# Side-chain changes in a nanobody designed against a DUF1795 protein

The target was a bacterial DUF1795 domain-containing protein.

Target sequence: MTHEQHMILLKQHGQTAMGFDQDKAQHHFTLTANGGIIQVTALNPADQMTRDAIQQHLQQIAVAFGRGDFDKPLVTHGEVPPGVSAMQRHKDEITYTYEPLDRGGLVLIATSNADALQAIHDFLQYQIREHATGESPTVQK

Starting nanobody, numbered sequentially along the chain: EVQLVESGGGLVQTGDSLRLSCAASGSIDDFLLTAWFRQAPGKQRELVARVIGEILTDYADFAKVRFTISRDTAKQTVYLQMSSLRPEDTAVYYCAVRDIDGDYWGQGTQVTVSS

The two are predicted to dock like this:
């Protein structure tokens, strides 16, 4: 599979799982000292439909991840992402909090458990690579 | 368990700048959210600025240009730098934080901006 073919499939699977056109949104994944941030915003400030779909998706993600349900990442990527198994095992030690933003929203991921923290970082590093978003793959301070 | 003490409020004139401080009893590296809120007389408390996940800053529309939130981990202190103050900025300003165990609020500091 070529890189271009992989990105096309990722976009198609992501649109099915997320309910919005990924070409109209910007993803940003950040590793933090206490966990990480999944941020999604609409590229066009006036695109209320995409913003609302993003916000709905992120709210659903926060609830689903909190109960150990990672079906949406599986559908999007066609595989179980790195870190997911450990995040599921430690689900009671991880919090997932939705926060709205002007043009979308974010999910704040936090844990005090060191193994869960490493798994969250592995998951977010995978997301940076798979979505080709260009952020630093290191913990930001 | 976390105690927050705001300071730096006072009476100032339209156009002045003012820096609010929020001293924390614990390590601010452990805070998942840090925020300043304000409440004017007869109004609901409203967000001014916040830091999410230690690094992402988010501002209310009225604050985006004129106010800056920052942190000093060596002093365990959170700041709100306010510039170009207006009478409508008159309010009690509150520091708030969230750690893994819960939410904590300061007692507030009064800012009064005269014409």
């Amino acid at each position: 599979m070529t890189h271009e073919q992989h990105m096309i499939l990722l976009k198609q699977h992501g649109q099915t799982a997320m309910g919005f056109d990924q070409d109209k949104a910007q993803h940003h994944f950040t590793l933090t000292a206490n966990g990480g941030i999944i941020q999604v915003t609409a590229l066009n400030p006036a695109d209320q439909m995409t913003r609302d779909a993003i916000q709905q998706h992120l709210q659903q993600i926060a609830v689903a991840f909190g109960r150990g349900d990672f079906d949406k990442p599986l559908v999007t990527h066609g595989e179980v992402p790195p870190g997911v198994s450990a995040m599921q095992r430690h689900k009671d030690e991880i919090t997932y909090t939705y926060e709205p933003l002007d043009r979308g929203g974010l999910v704040l991921i936090a844990t005090s458990n060191a193994d869960a923290l490493q798994a969250i970082h592995d998951f977010l590093q995978y997301q940076i690579r798979e979505h080709a978003t260009g952020e630093s793959p290191t913990v930001q301070k | 368990e976390v105690q927050l003490v705001e300071s730096g409020g006072g009476l100032v004139q339209t156009g002045d700048s003012l820096r609010l401080s929020c001293a924390a009893s614990g390590s601010i590296d452990d805070f998942l959210l840090t925020a300043w809120f304000r409440q004017a007389p007869g109004k609901q408390r409203e967000l001014v600025a916040r830091v999410i996940g230690e690094i992402l800053t988010d501002y209310a529309d009225f604050a985006k240009v004129r106010f800056t939130i920052s942190r000093d981990t060596a002093k365990q202190t959170v700041y709100l730098q306010m510039s170009s103050l207006r009478p409508e900025d008159t309010a009690v300003y509150y520091c708030a934080v969230r750690d893994i165990d819960g939410d904590y609020w300061g007692q507030g500091t009064q800012v009064t901006v005269s014409s």

All structures and binding outcomes here were computed, and none has been checked by experiment.

1. Our calculations indicated that Asp29Glu, Phe31Met and Ile55Leu together strongly disfavored complex formation relative to the starting design. In CDR1, the first binding loop, Asp29 had made a backbone-mediated hydrogen bond with target Asn34, while Phe31 had no lasting contact. Ile55 in CDR2 had rested against target Thr30, Gln140 and Lys141. The mutant could not be placed reliably on the target, so the contacts did not explain why such mild changes cost so much. The starting design remained the current lead.

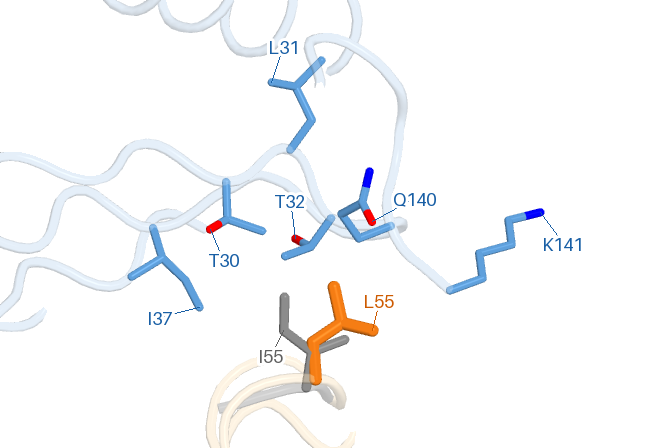
Ile55Leu near target Thr30, Gln140 and Lys141, with the old side chain gray, the new one orange and target residues blue. These views use one predicted model apiece and draw its polar contacts as dashes; some don't hold up in repeat predictions, and the text doesn't count them.

2. Against the current lead, the Asp29Ser, Phe31Ile and Ile55Asp mutant lost heavily on predicted affinity. The same positions were involved, and again no dependable binding arrangement emerged. Aspartate might seem a good partner for target Lys141, but the binder's Ile55 had offered a hydrocarbon surface, which a short, charged side chain cannot supply. That may have mattered, although the CDR1 changes could also have been responsible.

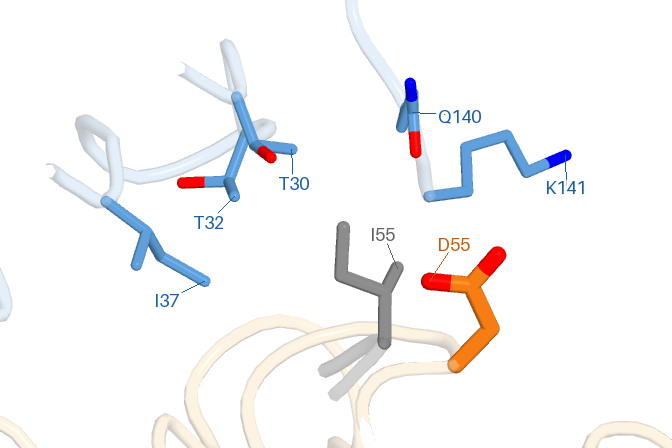
Ile55Asp beside target Thr30, Gln140 and Lys141.

3. With Arg50Phe and Ile55Leu present, the binder's hold on the target was predicted to loosen sharply. Arg50 in CDR2 had formed a salt bridge, a pairing of opposite charges, with target Glu99 and a hydrogen bond to the backbone of target Pro100. A phenylalanine side chain can do neither. This was a plausible cause, but the mutant's position on the target was uncertain, and Ile55Leu could have contributed.

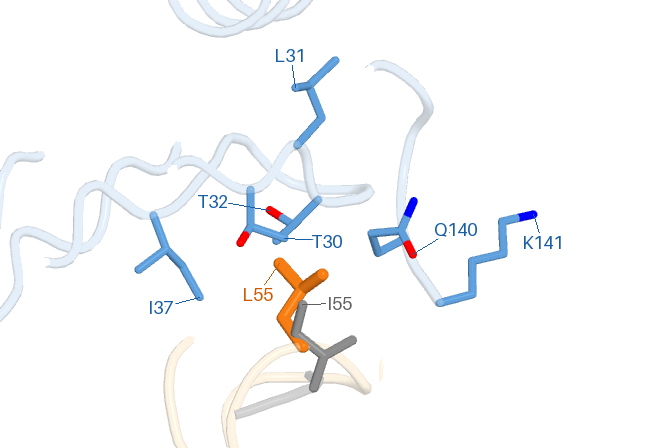
Ile55Leu near target Thr30, Gln140 and Lys141, with the mutant laid onto the earlier design's pose.

4. The calculations showed Asp58Lys with Ile100Val working strongly against complex formation. Asp58 in CDR2 had only grazed target Pro100 and Leu101, and the binder's Ile100 in CDR3 had no persistent partner. One change reversed a charge and the other trimmed a hydrophobic side chain. The mutant gave no trustworthy complex, and the sparse earlier contacts did not account for the loss.

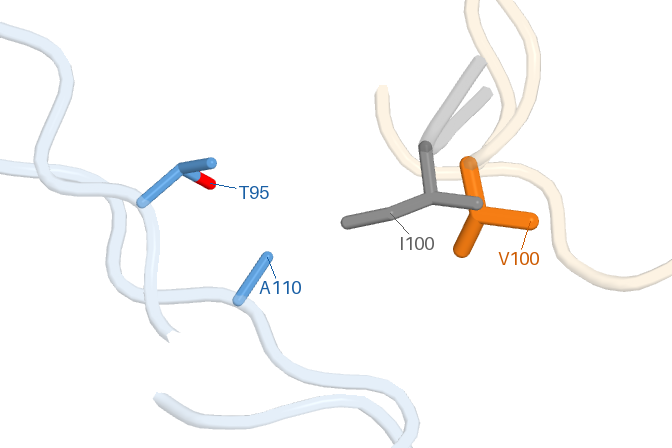
Ile100Val near target Thr95 and Ala110, with the mutant superimposed on the earlier design's pose.

5. The Asp30Leu and Glu54Ile mutant fell far behind the current lead in predicted affinity. Asp30 in CDR1 had brushed target Asn34, and Glu54 in CDR2 had hydrogen-bonded to it. The modeling found no convincing placement for the mutant. Putting two sizable hydrophobic side chains beside a polar amide may have been unfavorable, but their effects could not be separated.

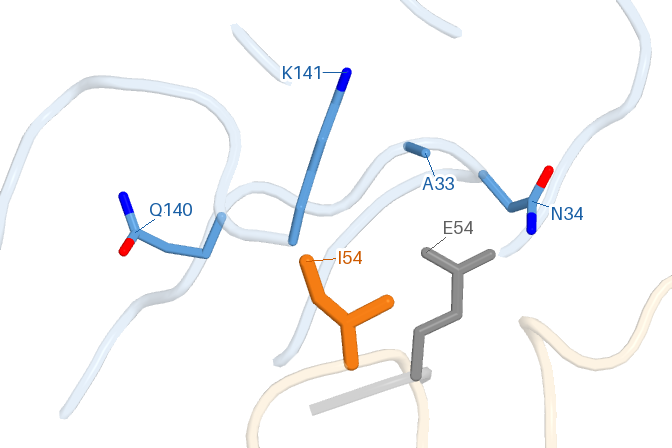
Glu54Ile near target Ala33 and Asn34, with the mutant overlaid on the earlier design's pose.

6. Given Phe31Leu, Leu33Met and Arg50Lys, the binder's grip was expected to weaken greatly. Phe31 had lacked a regular partner, but Leu33 in CDR1 had leaned on target Leu108, and Arg50 had engaged target Glu99 and Pro100. Lysine keeps the positive charge without arginine's broad hydrogen-bonding head, so charge alone may be insufficient at position 50. With three changes and no reliable complex, that remained a guess.

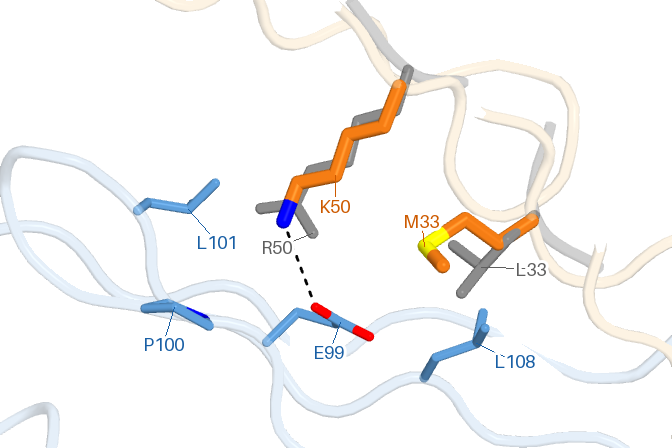
Arg50Lys and Leu33Met beside target Glu99, Pro100 and Leu108.

7. Our calculations indicated that Gly53Ala, Leu56Ile and Arg98Lys together favored complex formation. In CDR2, Gly53 and Leu56 had only skimmed the target, whereas Ala53 and Ile56 both settled against target Ile37. An added methyl group and a shifted branch probably suited this hydrophobic strand residue. In CDR3, Arg98's salt bridge with target Glu99 gave way to a faint contact between Lys98 and target Thr97.

Elsewhere, the binder's Asp30 took over hydrogen bonding to target Asn34 from Asp29 and Glu54, Leu33 met target Glu99, and Ile55 left target Thr30. No single change could be credited, and all three were carried forward in the new current lead.

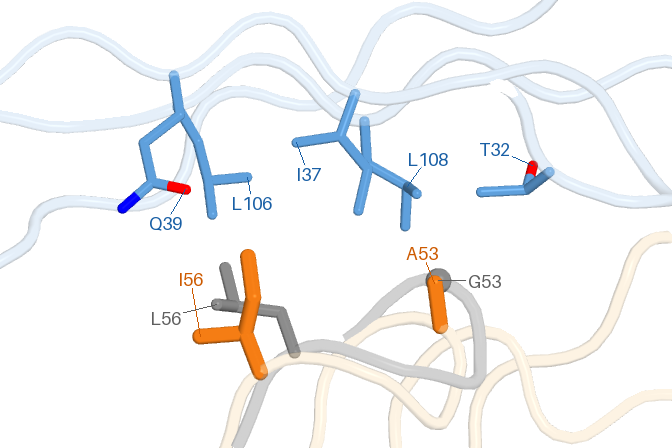
Gly53Ala and Leu56Ile near target Thr32, Ile37, Gln39 and Leu106.

8. Compared with the current lead, the Arg50Tyr and Asp58Asn mutant lost on predicted affinity. Tyr50 kept the hydrogen bond to the target's Pro100 backbone and lay against target Glu99 and Leu106, but the salt bridge was gone. Asn58 removed a negative charge near target Asp102, hydrogen-bonded to the Pro100 backbone and touched target Leu101. The binder's Ile56 gained target Gln39 and Leu106, while its Asp30 and Leu32 lost target Asn34 and Ala110, respectively. The new contacts apparently did not repay the losses, and neither change was kept.

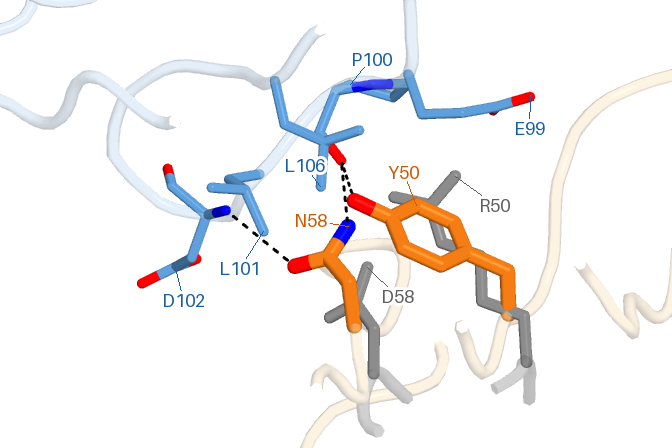
Arg50Tyr and Asp58Asn along target Glu99, Pro100, Leu101, Asp102 and Leu106.

9. With Leu32Gly and Ile55Asp in place, the modeled hold on the target slackened severely. Leu32 in CDR1 had sat against target Asn34 and Ala110, and Ile55 against target Gln140. Glycine removes the side chain and makes a loop more flexible, while aspartate replaces hydrocarbon with charge. Losing nonpolar contact in both loops was a reasonable explanation, though the mutant had no well-defined position to inspect.

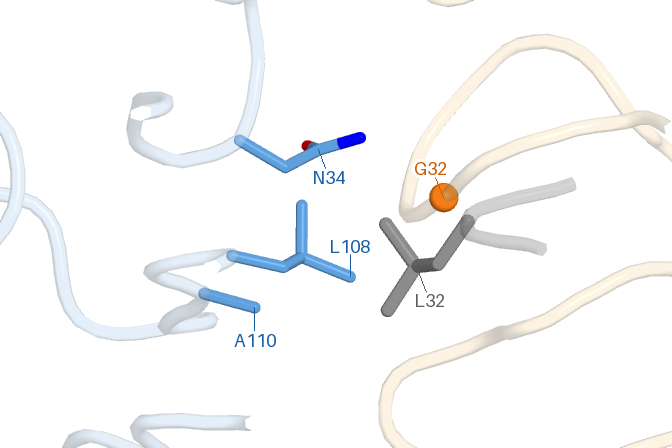
Leu32Gly near target Asn34, Leu108 and Ala110.

10. By our calculations, Asp30Met, Ile52Tyr and Lys98Arg strongly disfavored complex formation. Asp30 had hydrogen-bonded to target Asn34, Ile52 in CDR2 had rested on target Leu108, and Lys98 had only grazed target Thr97. The mutant's placement was unresolved. Arginine at position 98 had been compatible with the starting complex, so suspicion fell more on the loss of a polar group at 30 or on a bulky ring crowding the interface at 52.

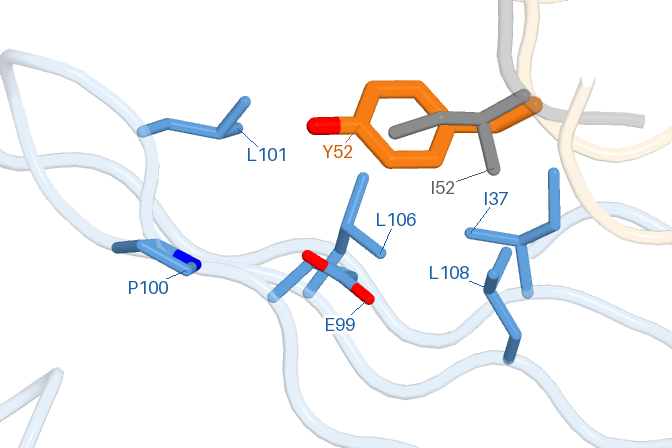
Ile52Tyr among target Ile37, Glu99, Leu106 and Leu108.

11. The Asp30Thr, Ile55His and Ile56Asp mutant trailed the current lead by a wide margin in predicted affinity. The original residues had contacted target Asn34, Gln140 and Ile37, respectively, and no credible complex was found without them. Aspartate at position 56 looked especially ill-suited, since burying a charge against an isoleucine strips away its water and offers no partner in return. Its share of the loss was not isolated.

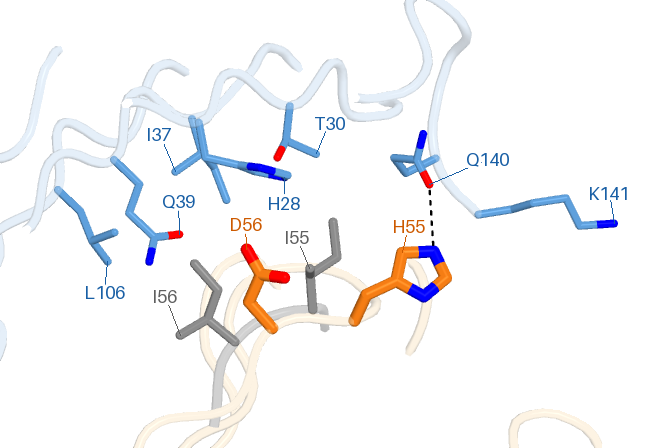
Ile55His and Ile56Asp near target Ile37, Gln39, Leu106, Gln140 and Lys141.

12. With Asp99Thr and Ile100Leu present in CDR3, the binder's hold was predicted to tighten. Binder position 99 had no sustained contact before or after. Ile100 had by now come to touch target Thr111, and Leu100 spread across target Ala110, Thr111 and Ser112. Leucine branches farther from the backbone, which may have helped it cover these small residues, although removing Asp99's charge could also have helped. The gain came despite the binder's Asp30 losing target Asn34, and both changes entered the current lead.

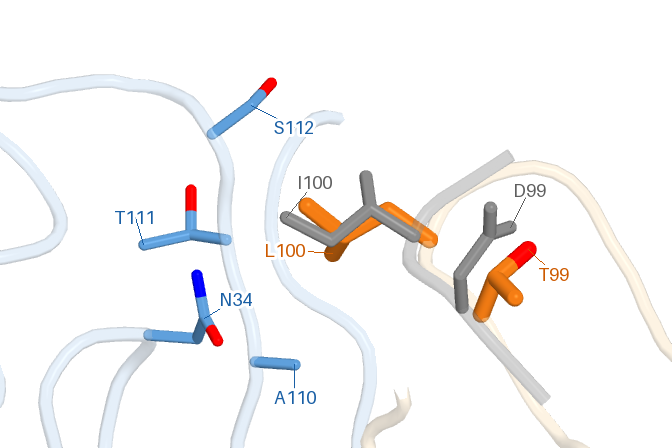
Ile100Leu and Asp99Thr near target Ala110, Thr111 and Ser112.

13. The calculations indicated that Leu32Tyr, Leu33Ile and Arg50His greatly hindered complex formation. Tyr32 kept target Ala110 but traded target Asn34 for Leu108, and Ile33 added target Leu108 to its contact with Glu99. His50 retained the hydrogen bond to the target's Pro100 backbone but not the salt bridge to Glu99. Smaller shifts included the binder's Ala53 leaving target Ile37 and its Ile56 reaching target Leu106. As with Tyr50, a design lacking that salt bridge fared worse despite new packing, though Tyr32 could have shared the blame.

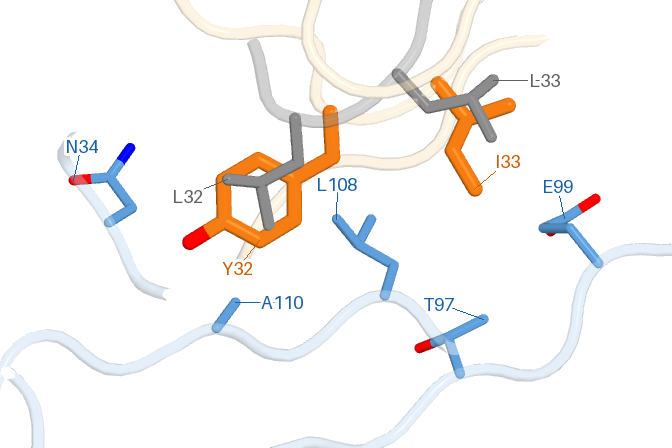
Leu32Tyr and Leu33Ile near target Asn34, Glu99, Leu108 and Ala110.

14. Against the current lead, the Ile28Leu and Thr34Ile mutant roughly tied on predicted affinity. Neither CDR1 position made a lasting contact with the target before or after, so the altered side chains probably had little to offer the interface. The changes were not adopted.

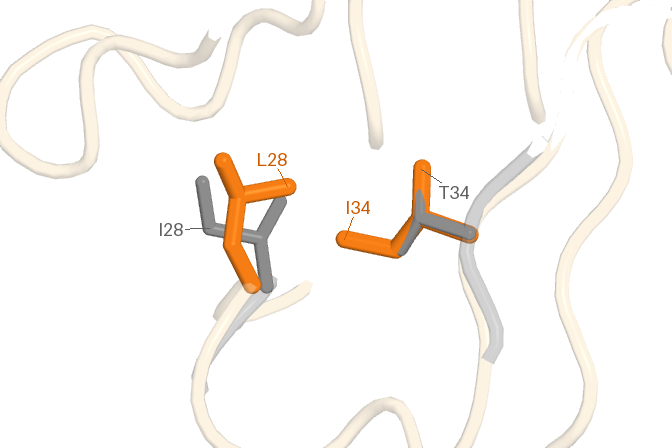
Ile28Leu and Thr34Ile, with no target residue close enough to be drawn.

15. Given Ile52Ser and Leu100Arg, the binder's grip was expected to loosen drastically. Ile52 had lain against target Leu106 and Leu108, and Leu100 against target Ala110, Thr111 and Ser112. Serine is too small and polar to cover a pair of leucines, and arginine brought a long, charged side chain to an uncharged patch. Either could have caused the loss, and the mutant could not be positioned with any certainty.

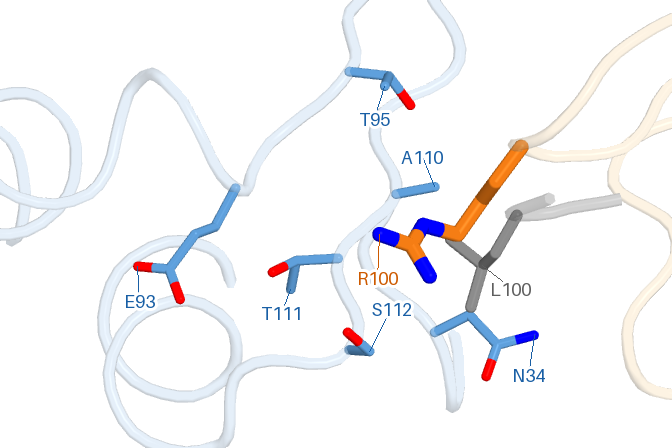
Leu100Arg near target Glu93, Ala110, Thr111 and Ser112.

16. Our calculations indicated that Leu33Ile, Glu54Gly and Asp58Ala together promoted complex formation. Ile33 kept target Glu99 and added Leu108, as it had in mutant 13, but this time Arg50 and Leu32 were intact. Position 54 had no regular contact as either glutamate or glycine. Ala58 only brushed target Leu101, yet it removed the negative charge that had sat near target Asp102. The binder's Ile56 gained target Leu106, while Ala53 lost target Ile37.

Better packing and less repulsion were plausible causes, although neutralizing position 58 had not been enough in mutants 4 and 8. All three changes passed into the current lead.

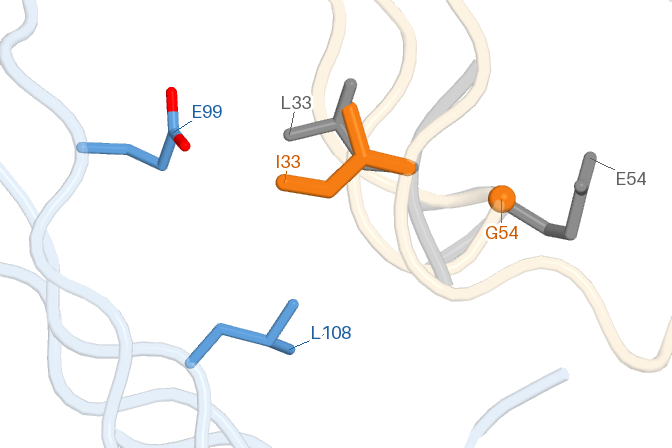
Leu33Ile and Glu54Gly, shown with target Glu99 and Leu108.

17. The Asp30Asn and Ile55Ala mutant lost to the current lead on predicted affinity. Position 30 had no persistent contact with either side chain. Ile55 had rested against target Gln140 and Lys141, and Ala55 no longer reached them. That lost contact was the more visible explanation, though an indirect effect of Asp30Asn could not be excluded. Neither change was retained.

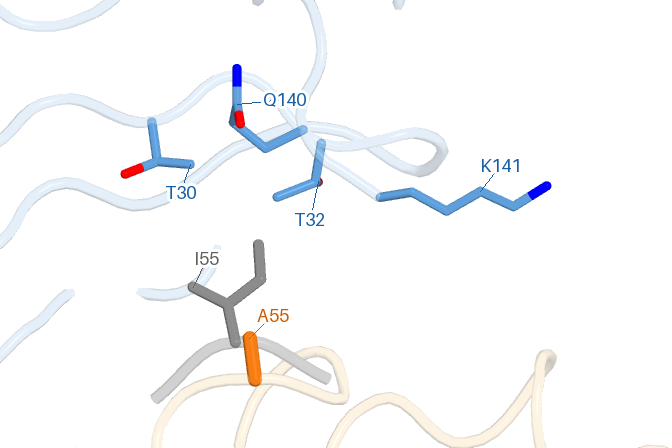
Ile55Ala near target Thr30, Gln140 and Lys141.

The best design overall was mutant 16, which carried Leu33Ile, Gly53Ala, Glu54Gly, Leu56Ile, Asp58Ala, Arg98Lys, Asp99Thr and Ile100Leu. Its predicted binding was far better than that of the starting design, and its interface was modeled with confidence.

Final sequence: EVQLVESGGGLVQTGDSLRLSCAASGSIDDFLITAWFRQAPGKQRELVARVIAGIITAYADFAKVRFTISRDTAKQTVYLQMSSLRPEDTAVYYCAVKTLDGDYWGQGTQVTVSS

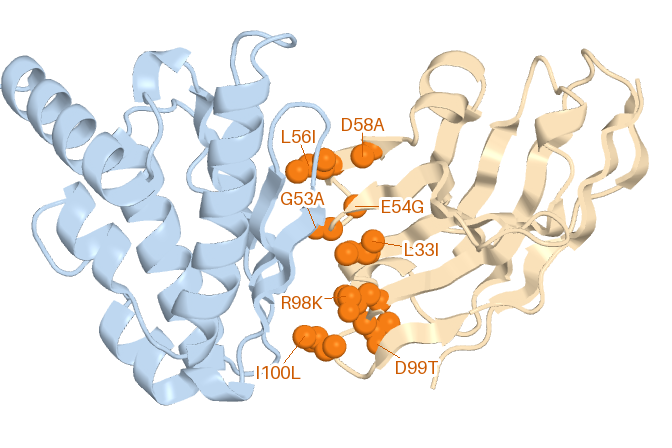
The final complex, with the target pale blue, the binder pale orange and the side chains that differ from the start as orange spheres.

The predictions favored a binder that covered the target's strands with branched hydrophobic side chains. Binder Ile33, Ile52 and Ile56 between them covered target Ile37, Leu106, Leu108 and part of Glu99. Leucines at binder positions 32 and 100 flanked target Ala110, with Leu32 also reaching Asn34 and Leu100 reaching Thr111 and Ser112. Isoleucine was preferred at binder position 55, against target Gln140 and Lys141, where every mutant carrying a replacement fared worse, even with leucine.

Among polar contacts, the predictions favored arginine at binder position 50, pairing with target Glu99 and the Pro100 backbone. Mutants with phenylalanine, lysine, tyrosine or histidine there all lost ground, whereas the salt bridge from binder Arg98 was dispensable. Framework Lys64 paired with target Asp102, and alanine at binder position 58 avoided a like charge nearby, although binder Asp61 still supplied one.

The results argued against putting charges, tiny side chains or large rings at the hydrophobic contact positions, and against giving up the Arg50 salt bridge for extra packing. Because every mutant combined changes, these preferences are inferences from predicted patterns rather than effects established for single residues.